# Design review: a minibinder against an Enterococcus YigZ family protein

The target was a putative YigZ family protein from Enterococcus, possibly a single domain of it. Its site centred on a β-strand available for backbone pairing, flanked by a helix and the face of a β-sheet.

Target sequence: MTKKAHPKANHNCYAFIVGQAPETHRSSDDGEPSGTAGIPMLDVLKGQKLTNTLAIVTRYFGGTKLGTGGLVRAYAHSTKSAVIKAGLIEKRLESAVTIFIDYSNLNQTNYFLEAKQINTLSTEFLQEVALTISTEHPEIIKAELIELLNGRVRFEDGLKTFYDYPILQAD

Starting minibinder, 64 residues: MKGRVVFVRARLPNGDNLNFLVMVVDDDEEEREEMVREVRENGPPNILEELGAEYEIIVEVDLD

Structure prediction before any mutation:
């Protein structure tokens, strides 16, 4: 045990969501009263429709006394504030959208997506083609696809994630 | 409740990124600064090791 001596009275509460259809989530109260920390934090992530996101709140154990309702509100508020701050700093919060089209429209749709520099996350070949994309502006892209395809398209909204685009070459 | 956000980008073994919001919430400024230093030096709590993630600190900002 060579770690620097710190008070062992910290609560390291967390909640995370990873993946999309299916998503996996987990939370922990880490010594807070049951249900007062991890679940409120997880509910914030779910309410914001986030995935691939982990929130941790660290608080000294035995400091300020809050009732269970006070703790629930504090953990939820802190998590929501941090998500808002992350959005203000992180400019690539993207939404997943699944686009359902006829096979005859696949080439035209791909051309449109490539011209917009929109990444296709997956393509599934079913009774129709299901393309899953990620975009910062889902409503604009949907409207443009509806016009392009004469309304012969439908959509399913996915989750939001903070997306980090690889820098392949410095400009 | 006052705090500081340490925004961390974690990279999972499969190549996906995990956005990581480490919030240090405490009324005592010295305790907050010590916790932030701990995260900076030793990384976020052990959940990242459990996930097998590598991480990078992006930014530290105060909550309101």
């Amino acid at each position: 045990m060579t770690k620097k001596a710190h008070p062992k009275a910290n609560h390291n509460c967390y909640a995370f969501i990873v993946g999309q259809a299916p998503e996996t989530h987990r939370s922990s109260d880490d010594g807070e009263p049951s249900g007062t920390a991890g679940i409120p934090m997880l509910d914030v992530l779910k309410g914001q429709k986030l995935t691939n996101t982990l929130a941790i709140v660290t608080r000294y154990f035995g400091g300020t006394k809050l009732g269970t309702g006070g703790l629930v509100r504090a953990y939820a508020h802190s998590t929501k504030s941090a998500v808002i701050k992350a959005g203000l700093i992180e400019k690539r919060l993207e939404s997943a959208v699944t686009i359902f089209i006829d096979y005859s429209n696949l080439n035209q749709t791909n051309y449109f997506l490539e011209a917009k520099q929109i990444n296709t996350l997956s393509t599934e070949f079913l009774q129709e083609v299901a393309l899953t994309i990620s975009t910062e502006h889902p409503e604009i892209i949907k409207a443009e696809l509806i016009e392009l395809l004469n309304g012969r398209v439908r959509f399913e909204d996915g989750l939001k994630t903070f997306y980090d685009y690889p820098i392949l070459q410095a400009d | 409740m006052k705090g500081r956000v340490v925004f961390v980008r974690a990279r999972l073994p499969n190549g996906d990124n995990l956005n990581f919001l480490v919030m240090v919430v405490d009324d005592d400024e010295e305790e907050r600064e010590e916790m932030v230093r701990e995260v900076r030096e030793n990384g976020p709590p052990n959940i990242l090791e459990e996930l097998g993630a590598e991480y990078e600190i992006i930014v530290e900002v105060d909550l309101d």

All structures and changes in binding described here were predicted by computation, not measured.

In the starting model, the binder's second strand paired with the target from Asn52 to Thr58. Each step was made on, and compared with, the best design so far, called the reference.

## 1. E34G

Glu34, in the binder's first helix, had no steady contact with the target. With E34G, predicted engagement waned, and the starting design remained the reference. The variant could not be placed reliably on the target, possibly because flexible glycine destabilized the helix.

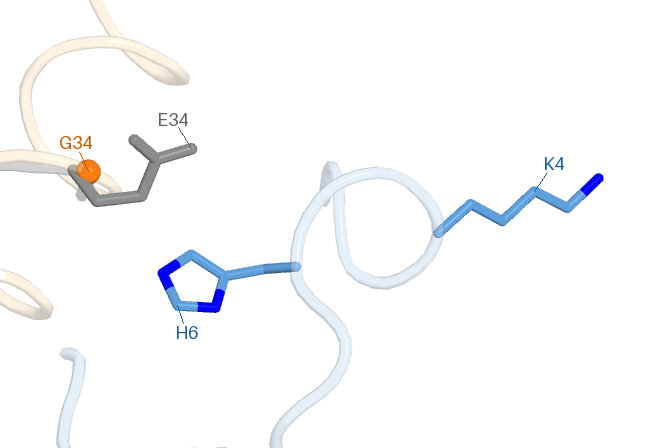
E34G near target Lys4 and His6, with the old side chain in gray, the new in orange and target residues in blue. Each close-up shows one of several predicted models, with close polar atoms joined by dashes; the text goes by what most predictions agree on, which may be fewer bonds.

## 2. M23Q/E31K

Met23, on the binder's second strand, lay against target Ala55, Ile56, Val57, Ser78, Thr79 and Ala82, while Glu31 in its first helix touched target Tyr60. The M23Q/E31K variant was predicted to bind worse and was dropped. No dependable complex emerged. Placing a polar amide in a largely nonpolar groove was a plausible cause, although the edits were not separated.

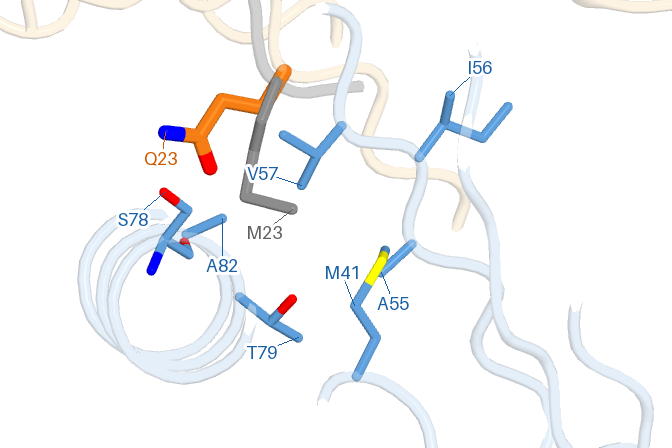
M23Q among target Met41, Ala55, Ile56, Val57, Ser78, Thr79 and Ala82.

## 3. N17E/P45H

Binder Asn17, on the second strand, grazed target Asn52, and the binder's loop residue Pro45 rested on target Asn12 and Ile56. With N17E/P45H, the complex was expected to be more stable, and this variant became the reference. Glu17 still only brushed Asn52, while His45 kept the Ile56 contact. The contacts did not explain the gain, and neither edit could be credited alone.

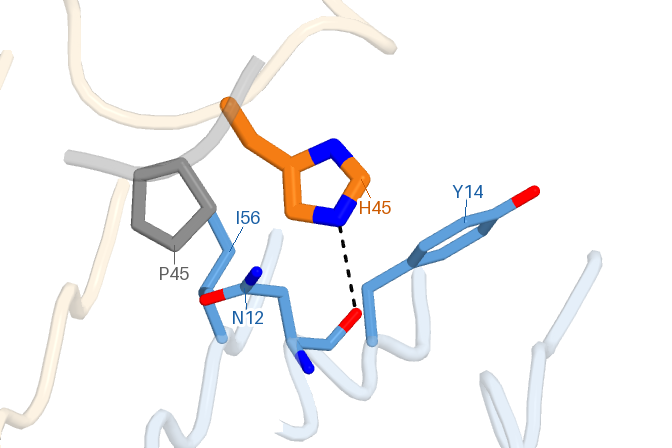
P45H beside target Asn12, Tyr14 and Ile56.

## 4. M23D

In the reference, binder Met23 formed backbone hydrogen bonds with target Ile56 and Thr58 and touched Val57, Ser78 and Ala82. The M23D variant lost predicted affinity and was set aside. Its position on the target was uncertain. Burying a charged carboxylate between the target's strand and helix would probably cost hydration while filling less space than methionine.

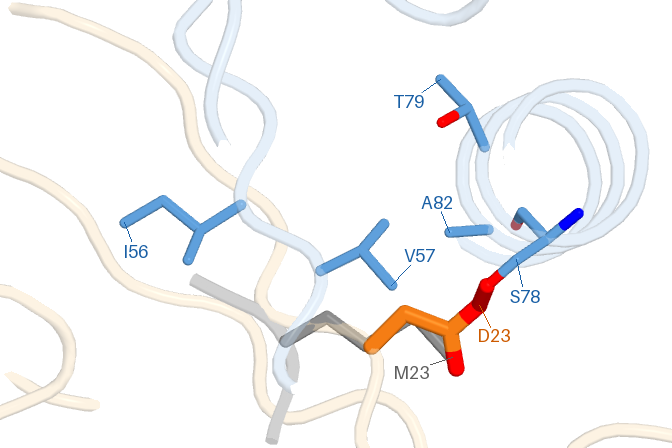
M23D with target Ile56, Val57, Ser78, Thr79 and Ala82.

## 5. M23P/V59E

This step replaced the same binder methionine along with Val59, a third-strand residue that skimmed target Phe162. Computed engagement by the M23P/V59E variant waned sharply, so the reference stood. No reliable binding mode was found. Proline lacks the amide hydrogen used in strand pairing and likely disrupted it, though V59E may have contributed.

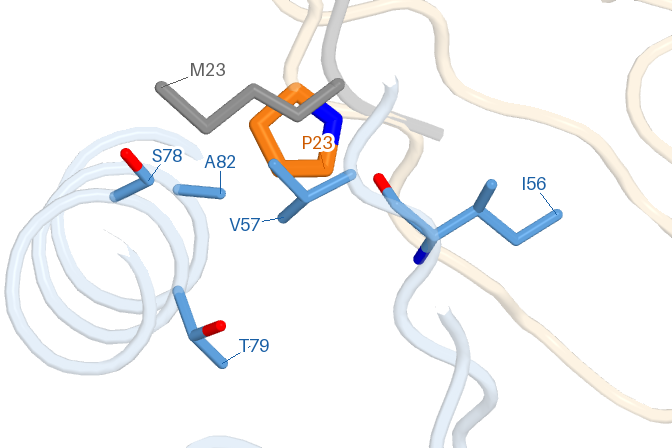
M23P facing target Ile56, Val57, Ser78, Thr79 and Ala82.

## 6. N19T

Asn19, on the binder's second strand, paired through its backbone with target Asn52 and Leu54. The N19T variant was predicted to bind about the same and was not kept. Thr19 preserved the pairing, hydrogen-bonded to the backbone of target Ile167 and touched Ile167 and Leu168; binder Arg9 gained a salt bridge to target Glu90. The backbone bonds, which either residue could supply, apparently mattered more than these additions.

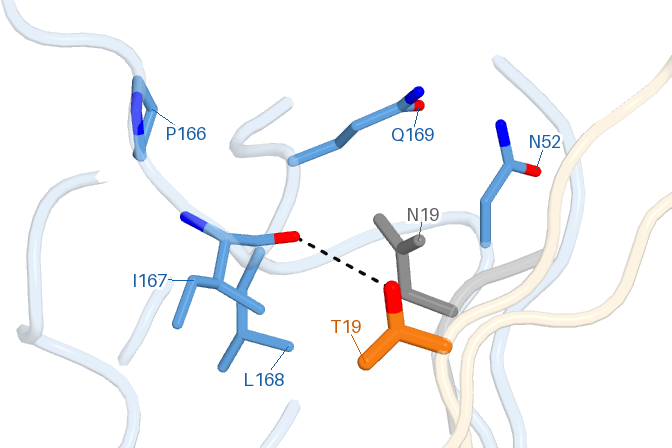
N19T near target Asn52, Pro166, Ile167, Leu168 and Gln169.

## 7. F7K

Phe7, on the binder's first strand, leaned on target Ala86 and Ile89. Once the binder acquired F7K, the modelled complex was less stable, and the edit was discarded. The new contacts could not be assigned with confidence. Charged, flexible lysine was presumably a poor substitute for an aromatic ring over this nonpolar patch.

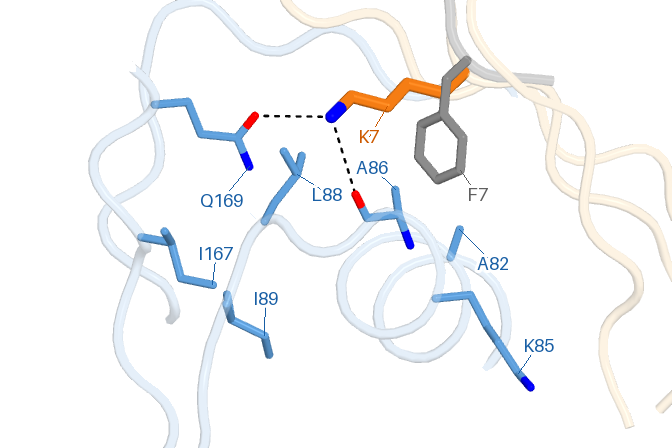
F7K with nearby target residues, including Ala82, Lys85, Ala86 and Ile89.

## 8. V5L

Val5, also on the binder's first strand, touched Ala82 in the target's helix. The V5L variant gained predicted affinity and became the reference, retaining N17E/P45H. Leu5 reached both Ala82 and Lys85; elsewhere, binder Phe7 met target Glu90 and binder Ile47 met target Phe16. The longer side chain probably covered more of the helix, where lysine's hydrocarbon stem can serve as a packing surface.

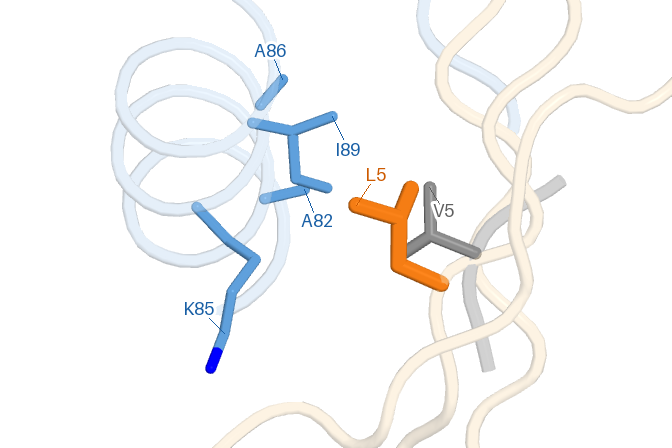
V5L against target Ala82, Lys85, Ala86 and Ile89.

## 9. F20V

Phe20, in the binder's pairing strand, sat against target Leu54. With F20V, predicted engagement intensified greatly, and the edit joined the reference.

Val20 still touched Leu54. Binder Leu12 now reached target Val18, and binder Asn19 and Leu21 reached target Leu88. Contacts from binder Met1, Phe7 and Leu21 to target Arg59, Glu90 and Thr53, respectively, disappeared. Valine is compact and favors β-strands, so it may have steadied the pairing strand and let neighbouring surfaces settle together.

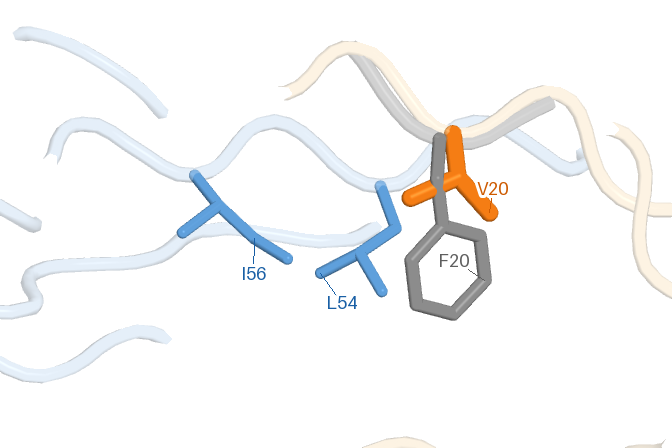
F20V beside target Leu54 and Ile56.

## 10. E31S

Glu31, in the binder's first helix, rested on target Tyr60. In the prediction, the E31S variant bound about as well, leaving the reference unchanged. Ser31 retained the contact, and binder Met35 added one with target Arg59. Glutamate's charge and length seemed dispensable here.

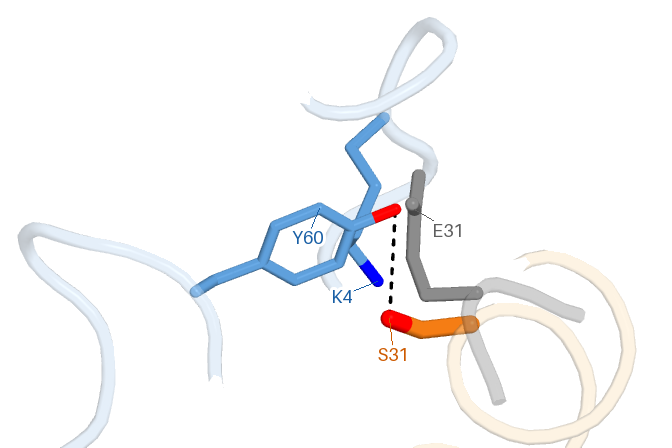
E31S near target Lys4 and Tyr60.

## 11. H45Y

The binder's loop residue His45 hydrogen-bonded to the backbone of target Asn12 and touched Asn12, Tyr14 and Ile56. With H45Y, the complex was expected to be about as stable as before, and histidine stayed. Tyr45 made no lasting contact, but binder Pro44 settled onto target Asn12 and Ile56, and binder Met35 reached target Arg59. The neighbouring proline may have compensated for the lost contacts.

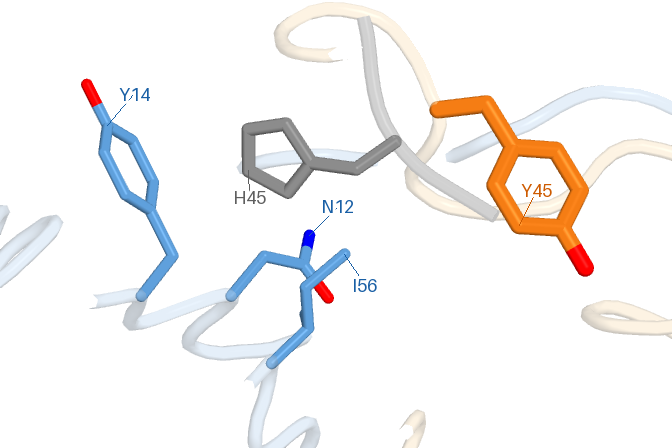
H45Y with target Asn12, Tyr14 and Ile56.

## 12. L5M

Binder Leu5 lay across Ala82 and Lys85 of the target's helix. The L5M variant roughly kept its predicted affinity and was not adopted. Met5 held both contacts and extended to target Ala86. Its extra reach may have been offset by the cost of ordering a more flexible side chain.

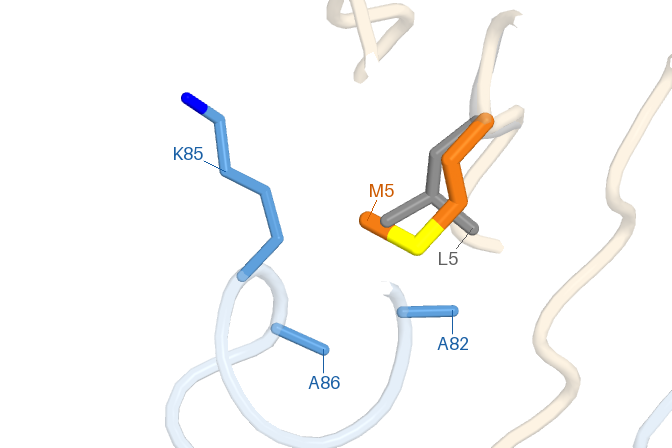
L5M against target Ala82, Lys85 and Ala86.

## 13. L18F/M23I

On the binder's pairing strand, Leu18 touched target Asn52, Thr53 and Leu54, while Met23 filled the groove between the target's strand and helix. Modelled engagement by the L18F/M23I variant persisted essentially unchanged, and the reference stood.

Phe18 exchanged target Thr53 for Phe16. Ile23 kept the backbone bonds and still touched target Val57, Ser78 and Ala82, but no longer packed against Ala55, Ile56 or Thr79. Several surrounding contacts also shifted. Both nonpolar replacements appeared tolerable, although opposing effects could have cancelled.

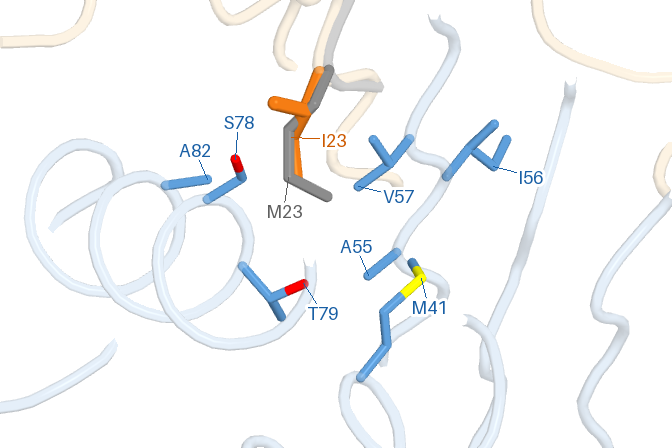
M23I among target Met41, Ala55, Ile56, Val57, Ser78, Thr79 and Ala82.

## 14. M35L

Met35, in the binder's first helix, touched target Tyr60. The M35L variant was computed to bind about the same and was not carried forward. Leu35 spanned target Thr58, Arg59 and Tyr60, and binder Glu34 gained a hydrogen bond to Tyr60, while binder Leu12 left target Val18. Broader coverage of this patch apparently offered little net benefit.

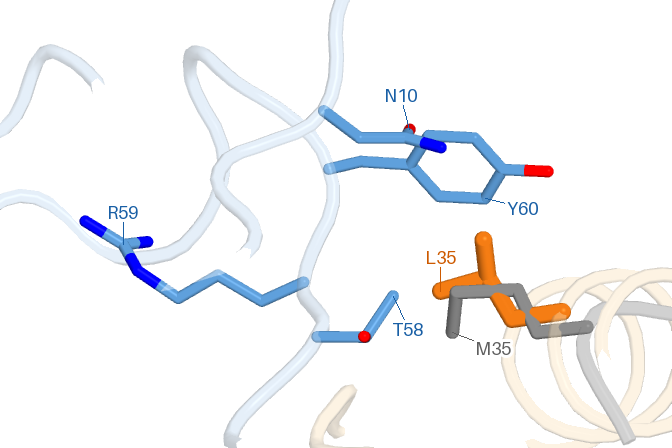
M35L near target Asn10, Thr58, Arg59 and Tyr60.

## 15. L12M/E31H

Leu12, on the binder's first strand, touched target Val18, and binder Glu31 touched target Tyr60. Given L12M/E31H, the predicted complex was about as stable as before, so neither edit was kept. Met12 found no steady partner, whereas His31 remained on Tyr60. This suggested that the Val18 contact was minor, unless histidine masked its loss.

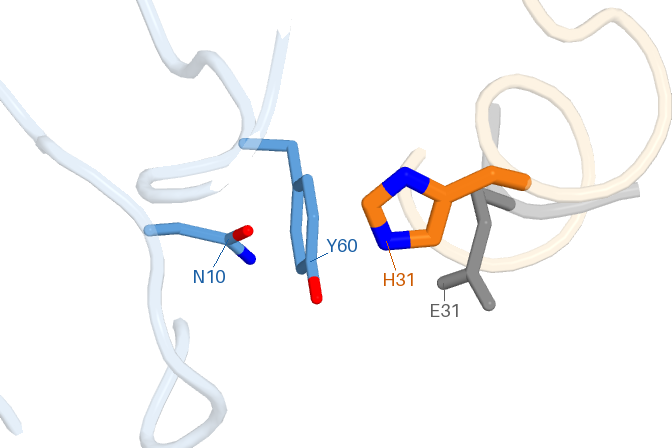
E31H beside target Asn10 and Tyr60.

## 16. E38Y

Glu38, in the binder's first helix, made no persistent target contact. The E38Y variant kept about the same computed affinity, and the reference held. Tyr38 only grazed target Lys3 and Lys4, probably burying too little of its ring to help.

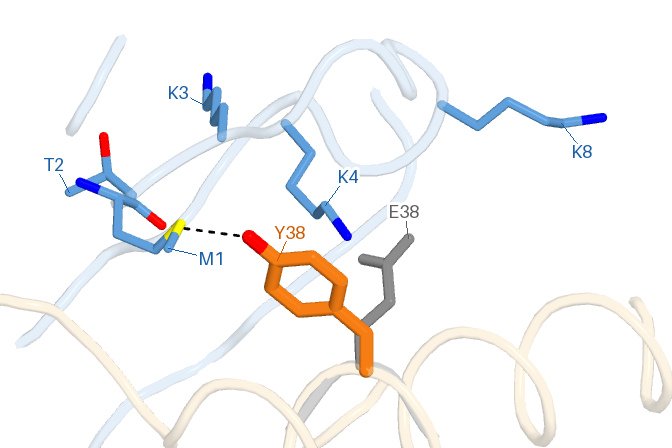
E38Y near target Met1, Thr2, Lys3, Lys4 and Lys8.

## 17. P44L

The binder's loop residue Pro44 lightly brushed target Ile56. Predicted engagement waned with P44L, and the edit was dropped. Leu44 packed against Ile56, and binder Val25, Asp27 and Asp28 gained contacts around target Tyr60 and Gly62. However, binder His45 lost its hydrogen bond and packing with target Asn12, and binder Leu18 left target Leu54. Proline's rigidity may have held the loop in a useful shape.

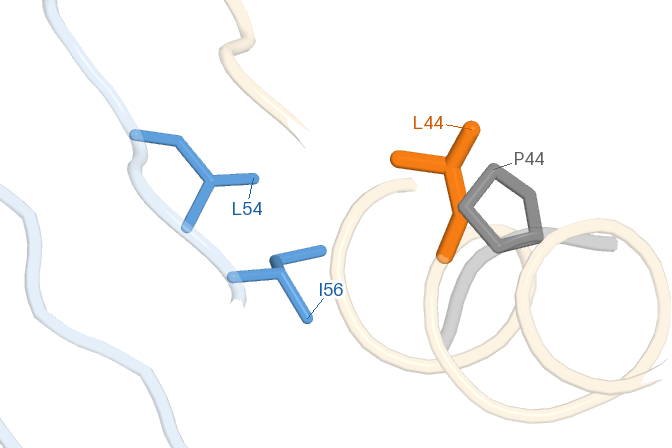
P44L with target Leu54 and Ile56.

## 18. L18Y

Leu18, on the binder's pairing strand, covered target Asn52, Thr53 and Leu54. The L18Y variant was predicted to bind worse and was set aside. Tyr18 retained only Asn52, and binder Leu12 lost target Val18. Since phenylalanine had been tolerated, the hydroxyl seemed a likelier problem than the ring, though that earlier variant also carried M23I.

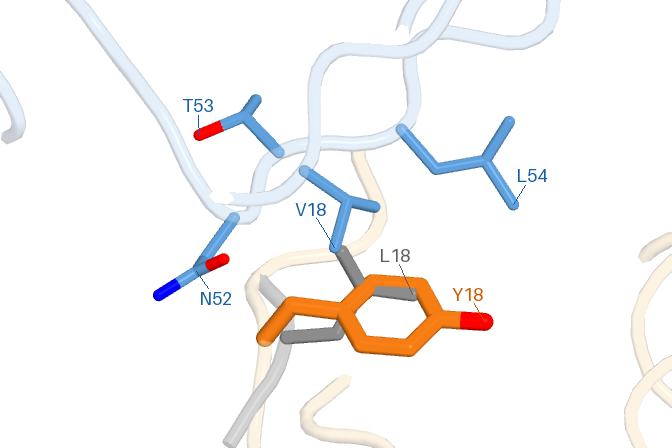
L18Y beside target Val18, Asn52, Thr53 and Leu54.

## 19. E31A

Binder Glu31 still lay against target Tyr60. With E31A, the complex was expected to be about as stable as the reference, which was retained. Ala31 kept the contact, binder Met35 added target Thr58 and Arg59, and binder Leu12 lost target Val18. As with serine, a small side chain appeared sufficient.

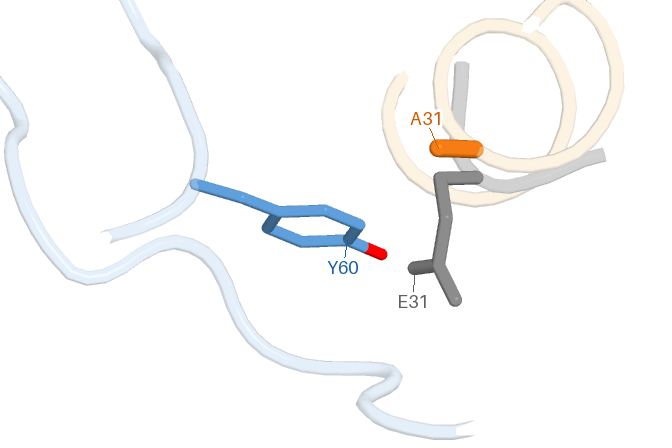
E31A next to target Tyr60.

## The best design and what the target favored

The best design came from step 9 and carried V5L/N17E/F20V/P45H. It was predicted to bind far better than the start, and its interface was modelled with confidence.

Final sequence: MKGRLVFVRARLPNGDELNVLVMVVDDDEEEREEMVREVRENGPHNILEELGAEYEIIVEVDLD

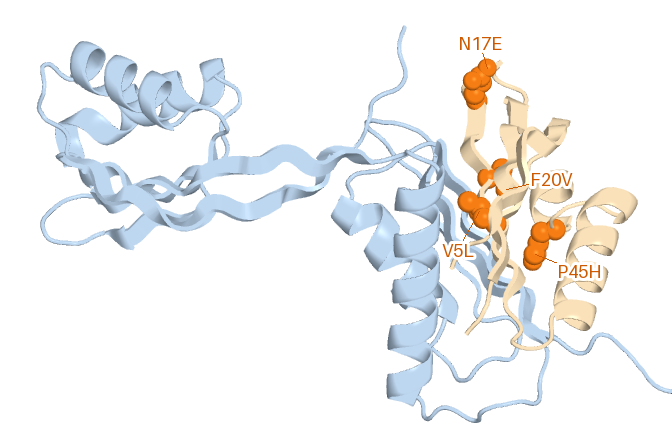
The final complex, with the target in pale blue, the binder in pale orange and side chains that differ from the start as orange spheres.

The predictions favored an intact pairing strand, with binder Asn19, Leu21, Met23 and Val25 bonded through their backbones to target Asn52, Leu54, Ile56 and Thr58. Along it, they preferred compact valine to phenylalanine at position 20, leucine to tyrosine at 18, and a nonpolar side chain in the groove at 23. Against the target's helix, they favored leucine or methionine over valine at binder position 5 and phenylalanine over lysine at 7, with binder Leu21 covering target Ala82 and Val83.

On the target's sheet, binder Ile47, Leu48 and Leu51 supplied nonpolar cover and binder Glu50 paired with target Arg26, though none was varied. Binder Glu17 and His45 were supported only as a pair. Most replacements at binder position 31, and those tried at 19, 35 and 38, made little predicted difference, even when they added contacts.

The predictions disfavored aspartate at binder position 23, as well as the double edits that placed glutamine or proline there. They also argued against glycine at helical position 34 and leucine in place of Pro44, where residues with little direct contact may have maintained the binder's shape.